The target is a bacterial BolA-like protein.

Target sequence: MKIMPLKPDILKEMILQAFPDAEVEIIDTVGDNNHYEVKIISSKFKGIGMIAQHRLVYDALNSHLKSGELHAISLKTKAKE

Starting minibinder sequence: SFARIMRYAKRIYGILELRSAETVFNLVKAASKEGEITIDELIYIFKRMARKTKSGRIRRAAHILIRKLKPMQ

Modelled complex:
């Protein structure tokens, strides 16, 4: 069975559902539609540290990480002013 | 304070449930460089985690993280 890569547009849409104000940048780091760097800037990250920010994102993407659809992401988070 | 460290530990545990020891190592290293947590505090967290977790996978990850963090003390 093939692992179906999660398209960048779908990943961005999922992030915006959890973080409606977010500025989202998704970069295909290898060019294979399978390894992504994801940068998220959101007001939901204000007043909390880096670990807490990442935890919020991983909680929002939980089911897709468990399913294997999202196995090769590198995450960067920043608070929106 | 102990409460701050335990909150931090709970957040790391949740990330380890979903990501590899390597991913978590890179993250906590970055957090330490930003001054959010010290290497000593991280080692304490992972030693406690290895002792308390019922998950063999997480226990093994915690030991890997301790080994990678100790040279940075």
């Amino acid at each position: 069975m093939k692992i179906m890569p999660l398209k960048p547009d779908i990943l961005k849409e999922m992030i915006l559902q959890a973080f409606p104000d977010a500025e989202v940048e998704i970069i295909d780091t290898v060019g294979d539609n399978n390894h992504y760097e994801v940068k998220i800037i959101s007001s939901k990250f204000k007043g909390i540290g880096m670990i807490a920010q990442h935890r919020l994102v991983y909680d929002a993407l939980n089911s897709h990480l468990k399913s294997g659809e999202l196995h090769a992401i590198s995450l960067k988070t920043k608070a929106k002013e | 304070s102990f409460a701050r460290i335990m909150r931090y530990a709970k957040r790391i545990y949740g990330i380890l449930e979903l990501r590899s020891a390597e991913t978590v190592f890179n993250l906590v290293k970055a957090a330490s460089k930003e001054g959010e947590i010290t290497i000593d505090e991280l080692i304490y967290i992972f030693k406690r985690m290895a002792r308390k977790t019922k998950s063999g996978r997480i226990r093994r990850a915690a030991h890997i993280l301790i080994r990678k963090l100790k040279p940075m003390q």

All structures and outcomes described here come from computational prediction, and none has been measured in an assay.

The first design combines the binder mutations L27K and E36L, and the result is a large predicted loss. In the starting design, which serves as the template, Leu27 in helix 2 packs against the target's Met50, Ile51 and His54. The loop residue Glu36 lies against the target's Gly49 and Met50 and hydrogen bonds to the backbone of Met50 and Ile51. The variant cannot be placed reliably on the target. Lysine brings charge to a largely nonpolar patch, and a leucine side chain cannot form hydrogen bonds, so either mutation could be responsible.

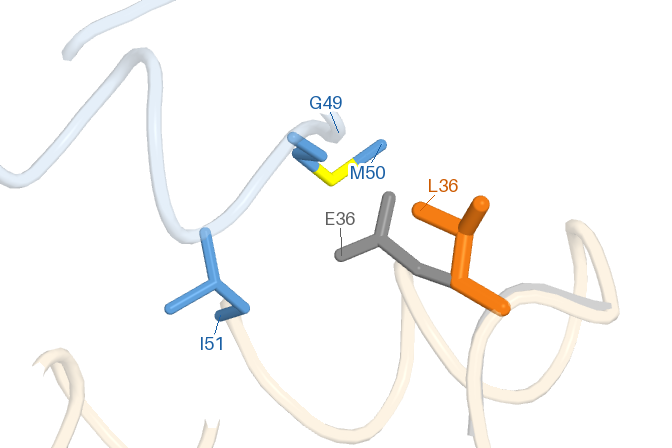
E36L is overlaid on the template's pose near the target's Gly49, Met50 and Ile51, with the old side chain in gray, the new one in orange and target residues in blue. Each close-up shows one of several predicted models, with close polar atoms joined by dashes; the text follows the consensus of the predictions, so the two can differ.

I15M, in the binder's helix 1, brings a large predicted loss. Ile15 rests against the target's Arg55 and Tyr58, whereas the methionine variant has no dependable binding mode. Both side chains are hydrophobic, which suggests that shape matters here: a compact, branched residue may fit where a longer, more flexible one does not.

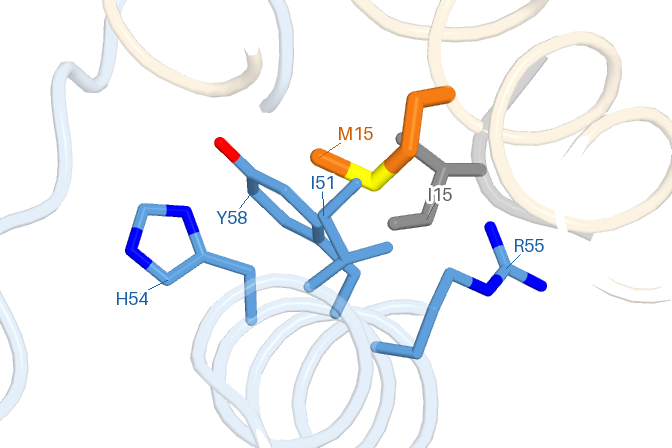
I15M is shown with the target's Ile51, His54, Arg55 and Tyr58.

Pairing L27I with A30I in helix 2 gives a large predicted loss. The binder's Leu27 and Ala30 both contact the target's Met50, and with isoleucines in their place the arrangement of the complex becomes uncertain. Isoleucine branches closer to the backbone than leucine and is much bulkier than alanine. Either difference might disturb the packing.

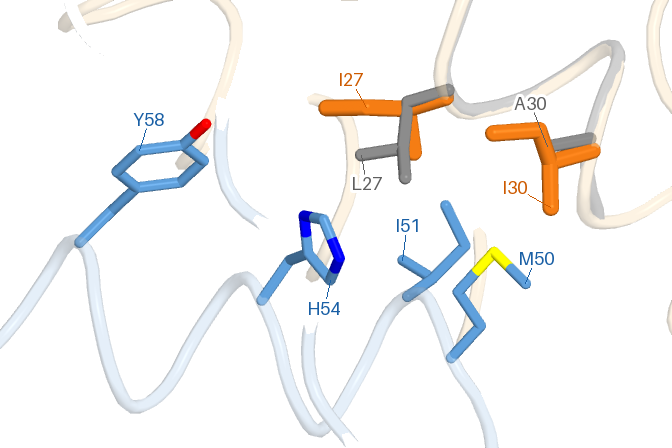
L27I and A30I are overlaid on the template's pose beside the target's Met50, Ile51, His54 and Tyr58.

With G14A, in helix 1, the design makes a clear predicted gain. Gly14 only grazes the target's Arg55, while the added methyl group of alanine packs against it. Elsewhere, the binder's Ile12 now meets the target's Ile51, and its Arg19 gains a hydrogen bond to the backbone of His71, although its Lys10 loses a backbone hydrogen bond with Arg55. Alanine probably helps by filling a small gap and by favoring a helix more than glycine does. This design becomes the template.

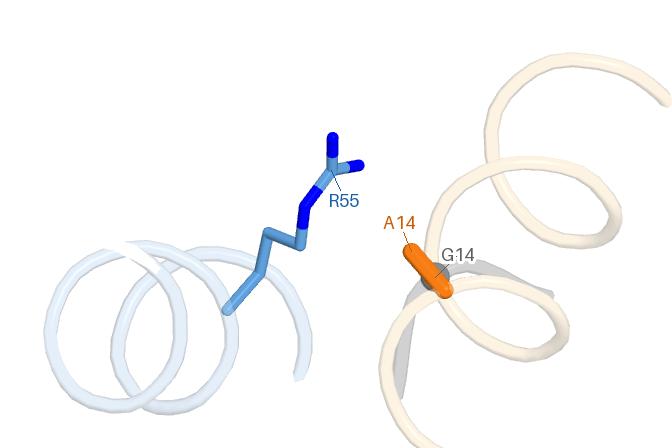
G14A is shown beside the target's Arg55.

A large predicted loss follows when L27I and E34Y are added to the new template. Both sit in helix 2, where Leu27 packs on the target's Met50, Ile51 and His54, and Glu34 only brushes Met50. The prediction no longer settles on a bound position. The altered branching at 27 and the aromatic ring at 34 are both possible causes, and this design cannot separate them.

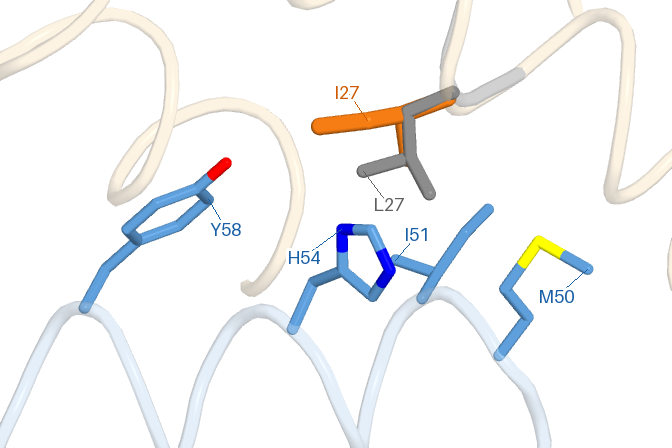
L27I is overlaid on the template's pose near the target's Met50, Ile51, His54 and Tyr58.

The design carrying A31T and E36D shows a large predicted loss. The binder's Ala31, in helix 2, sits against the target's Ile51, close to where Glu36 bonds to the target backbone. No trustworthy complex emerges for the variant. Threonine adds bulk and a hydroxyl group at a nonpolar contact, while aspartate keeps the charge of glutamate but shortens its reach.

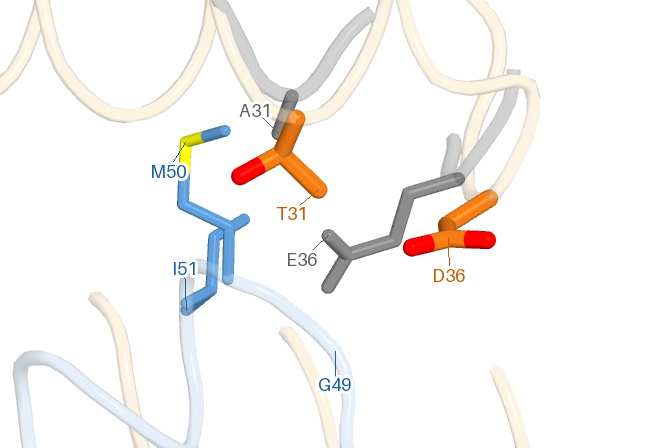
E36D and A31T are overlaid on the template's pose beside the target's Gly49, Met50 and Ile51.

R11K together with E36H produces a large predicted loss. In the template, Arg11 in helix 1 contacts the target's Ala52, and Glu36 bonds to the backbone of Met50 and Ile51. The variant's placement is too uncertain to assign new contacts. Lysine preserves the positive charge, whereas histidine replaces a flexible carboxylate with a mostly neutral ring. The second change is chemically greater, but its effect is not isolated.

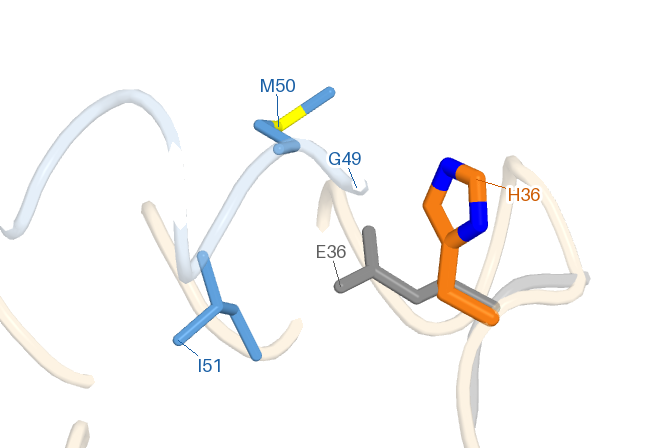
E36H is overlaid on the template's pose near the target's Gly49, Met50 and Ile51.

On its own, E34R leads to a large predicted loss. Glu34, in the binder's helix 2, makes only marginal contact with the target's Met50, yet the arginine variant has no reliable docked position. So faint a contact does not explain the outcome. The reversed charge or added bulk may unsettle this part of the binder.

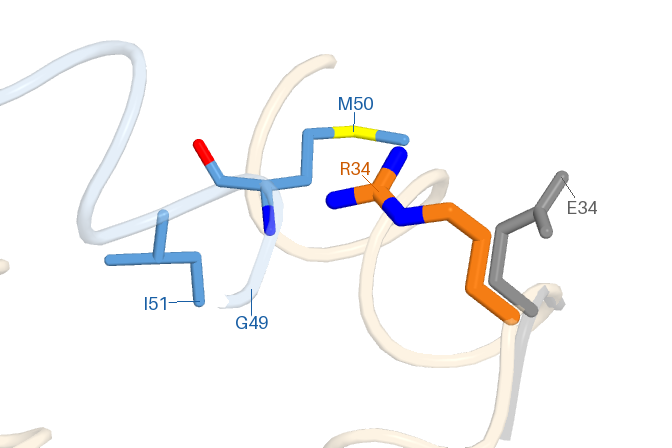
E34R is overlaid on the template's pose beside the target's Gly49, Met50 and Ile51.

For R11F with R19P, the outcome is a large predicted loss. Phe11 in helix 1 touches the target's Ile51, Ala52 and Arg55, where Arg11 packed only on Ala52. In the binder's following loop, Arg19 packs on the target's Tyr58 and Leu65 and hydrogen bonds to Tyr58 and the backbone of His71 and Ile73. Pro19 lies against Tyr58 and His71 but forms none of those bonds. Their removal is a plausible cause, though phenylalanine may contribute too. Wider contact at one position does not ensure a better design.

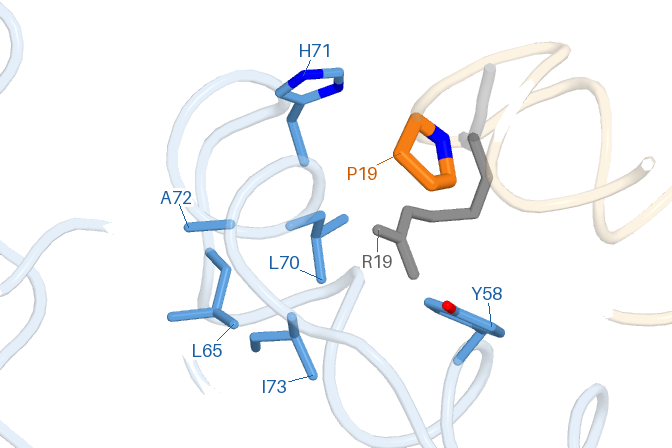
R19P is shown with the target's Tyr58, Leu65, Leu70, His71, Ala72 and Ile73.

The single mutation A31M incurs a large predicted loss. Ala31 in helix 2 packs directly on the target's Ile51, and with methionine there the binder finds no well-defined seat. Since both residues are nonpolar, the likely problem is size. The helix appears to approach Ile51 too closely to accommodate a long side chain.

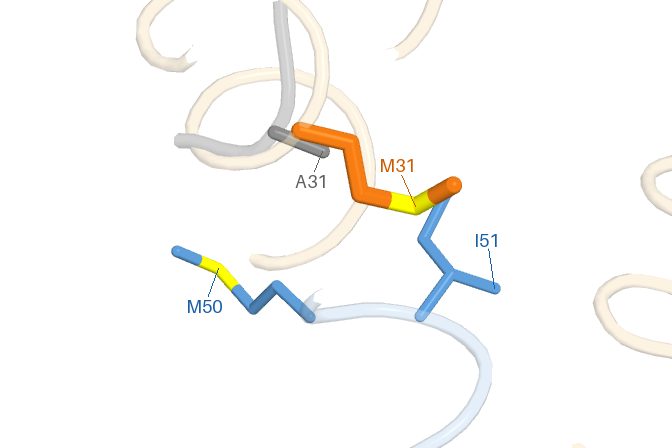
A31M is overlaid on the template's pose near the target's Met50 and Ile51.

Combining R19W and A30V results in a large predicted loss. The binder's Arg19 links the target's Tyr58 to the backbone around His71, and its Ala30 rests on Met50. The variant yields no credible bound structure. Tryptophan lacks the reach and multiple hydrogen bond donors of arginine, while valine may crowd Met50, so both halves of the interface could be affected.

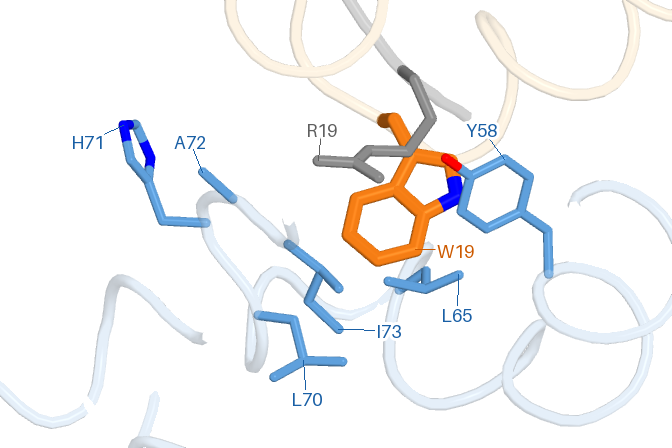
R19W is shown with the target's Tyr58, Leu65, Leu70, His71, Ala72 and Ile73.

D40E leaves the prediction essentially unchanged. Position 40 lies in the binder's helix 3, and neither aspartate nor glutamate keeps a consistent contact with the target. A change that conserves charge away from the interface would be expected to matter little. The template retains Asp40.

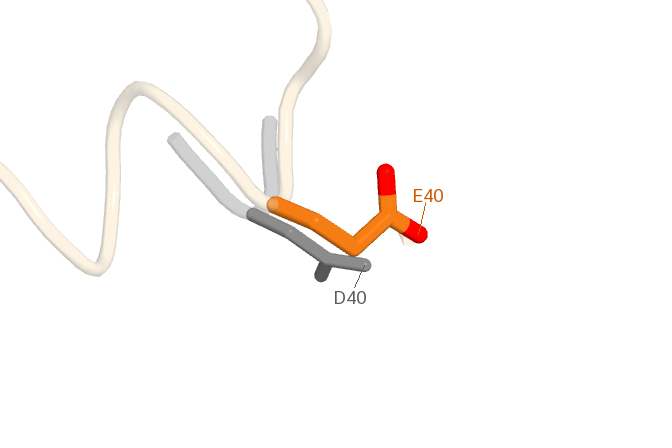
D40E is shown with no target residue near enough to be drawn.

A large predicted loss accompanies L27I with E36N. These mutations alter the binder's packing against the target's Met50, Ile51 and His54 and its hydrogen bonding to the adjacent backbone, and the variant's docking is unresolved. Asparagine can form hydrogen bonds but is shorter than glutamate and uncharged. L27I has appeared only alongside other mutations, so its own cost remains unknown.

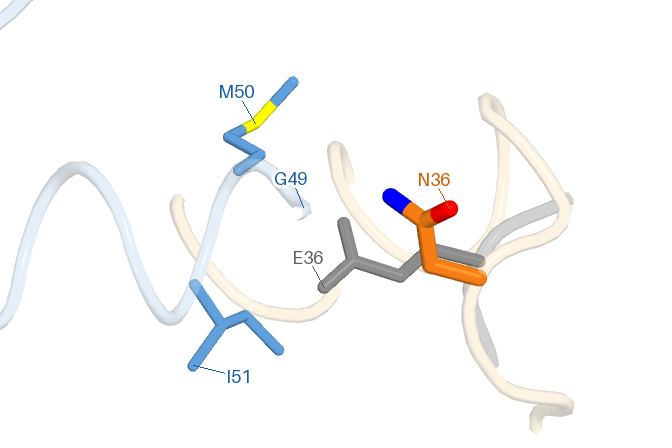
E36N is overlaid on the template's pose beside the target's Gly49, Met50 and Ile51.

Introducing I15G and I37Y causes a large predicted loss. Ile15 in helix 1 packs on the target's Arg55 and Tyr58, while Ile37, in a binder loop, scarcely reaches the target's Ile51. The prediction offers no firm placement for the variant. Glycine removes the packing side chain and may loosen the helix, and tyrosine could distort the loop that holds Glu36.

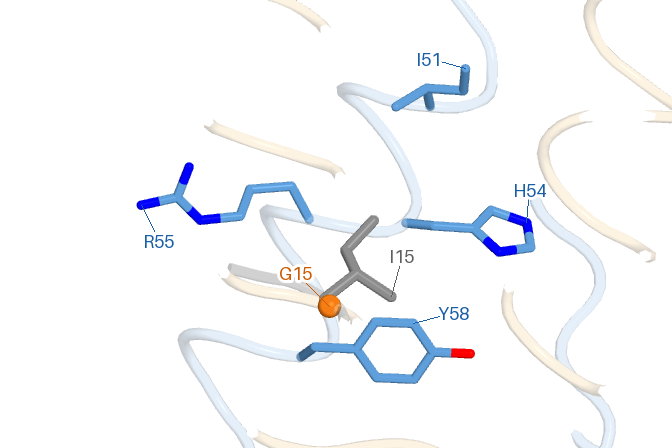
I15G is overlaid on the template's pose near the target's Ile51, His54, Arg55 and Tyr58.

The pair R19Y and L27Y registers a large predicted loss. The binder's Arg19 normally bonds to the target's Tyr58, His71 and Ile73, and its Leu27 lies against Met50, Ile51 and His54. With both tyrosines present, the bound geometry is undetermined. A phenol is unlikely to reproduce the bonding of arginine and may be too large for the leucine site, though neither explanation is tested separately.

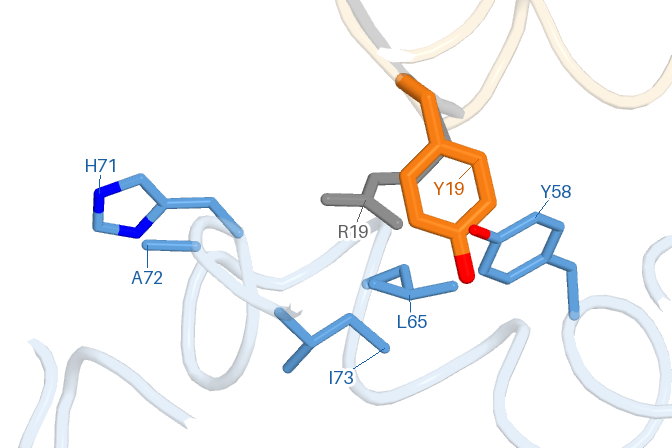
R19Y is overlaid on the template's pose beside the target's Tyr58, Leu65, His71, Ala72 and Ile73.

E36D alone gives a clear predicted loss. The binder's Glu36 packs on the target's Gly49 and Met50 and bonds to the backbone of Met50 and Ile51, whereas Asp36 only skims Gly49 and Met50 and loses the hydrogen bonds. These backbone groups lie at the start of a target helix, where exposed amides suit a carboxylate, and aspartate is apparently too short to reach them. The loss is smaller than with A31T and E36D together, suggesting that threonine adds a cost in that pair.

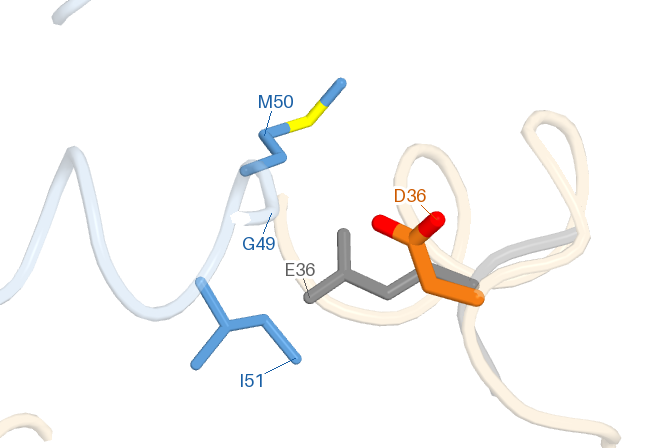
E36D is shown with the target's Gly49, Met50 and Ile51.

Making V28H in helix 2 yields a large predicted loss. The binder's Val28 has only a glancing contact with the target's Ile51, but the histidine variant cannot be positioned with any certainty. The contacts do not account for this. A larger, polar ring might interfere with the binder's own packing or its approach to Ile51.

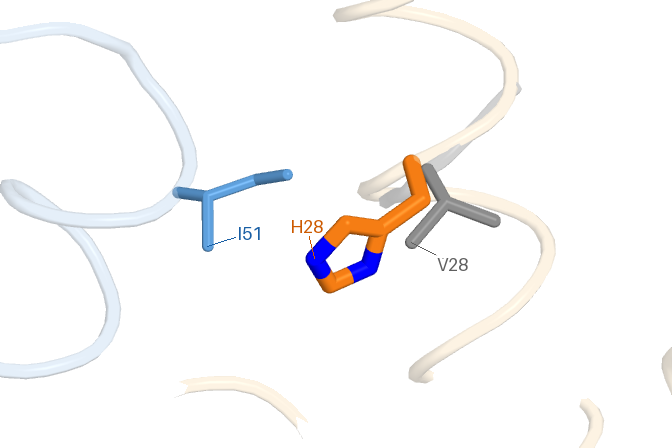
V28H is overlaid on the template's pose near the target's Ile51.

With E36S, the predicted loss is large. The hydrogen bonds from the binder's Glu36 to the backbone of the target's Met50 and Ile51 give way to an ill-defined complex. Serine is uncharged and even shorter than aspartate. Its greater loss is consistent with this loop position needing both length and negative charge.

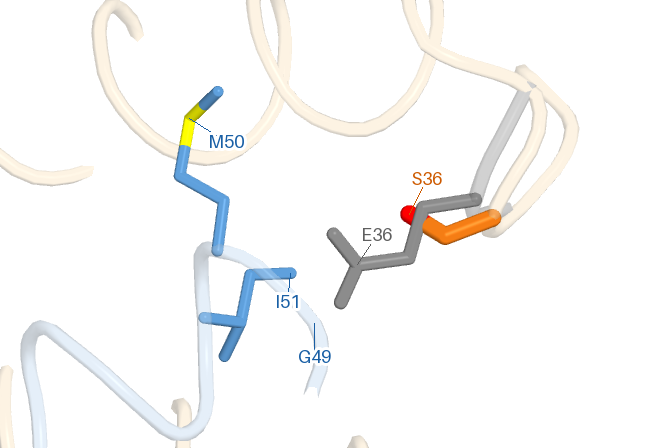
E36S is overlaid on the template's pose beside the target's Gly49, Met50 and Ile51.

R11D and P71A together deliver a clear predicted gain. In helix 1, Arg11 contacted the target's Ala52, whereas Asp11 packs against Arg55 and forms a salt bridge with it. The binder's position 71, in helix 4, has no lasting target contact as either proline or alanine. The binder's Ile15 also gains contact with His54, while its Arg19 loses the bond to the Ile73 backbone. Replacing a like charge near Arg55 with an opposite one is a plausible explanation, but alanine may also steady helix 4, so the gain belongs to the pair. Both mutations are carried forward.

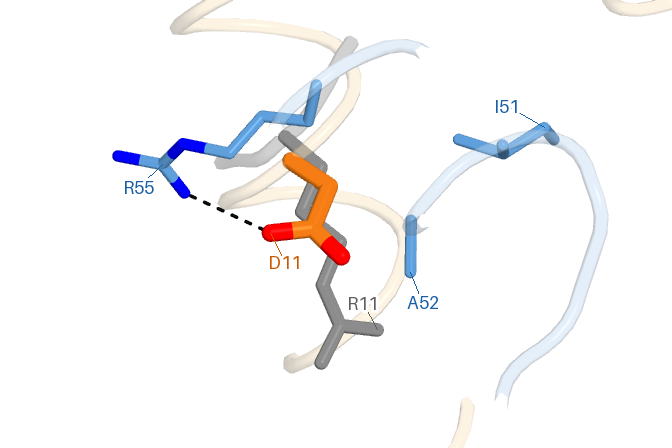
R11D is shown with the target's Ile51, Ala52 and Arg55.

The best design overall therefore carries R11D, G14A and P71A. It shows a large predicted gain over the starting design, and its interface is modelled with confidence.

Final sequence: SFARIMRYAKDIYAILELRSAETVFNLVKAASKEGEITIDELIYIFKRMARKTKSGRIRRAAHILIRKLKAMQ

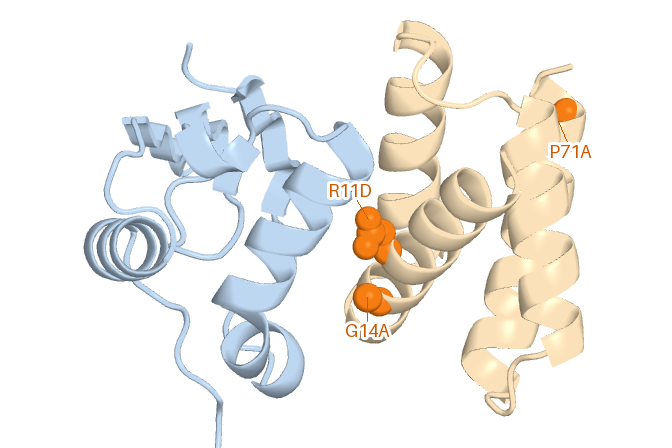
The whole final complex is shown with the target in pale blue, the binder in pale orange and the side chains that differ from the start as orange spheres.

The predictions favor a binder that fits closely around the target's Met50 and Ile51. Binder residues Tyr8, Ile12, Leu27, Ala30 and Ala31 provide nonpolar packing there, with Glu34 also lying against Met50. A small side chain is preferred at 31. Leucine at 27 and alanine at 30 are the safest choices, although they were replaced only in paired mutations. At 36, the predictions favor glutamate, whose carboxylate reaches the backbone at the start of the target helix.

Farther along that helix, the target's Arg55 is best matched by alanine at binder position 14 and, probably, an acidic residue at 11. The branched Ile15 covers the target's His54, Arg55 and Tyr58, while Leu18, which was never varied, packs on Tyr58, Asn62, Leu65 and Lys66. Arginine at 19 supplies a long hydrogen bond donor for Tyr58 and the His71 backbone, though its replacements were also tested only in pairs. The predictions argue against shortening Glu36, placing methionine at 15 or 31, and introducing histidine at 28 or arginine at 34, even where the original contact looks slight.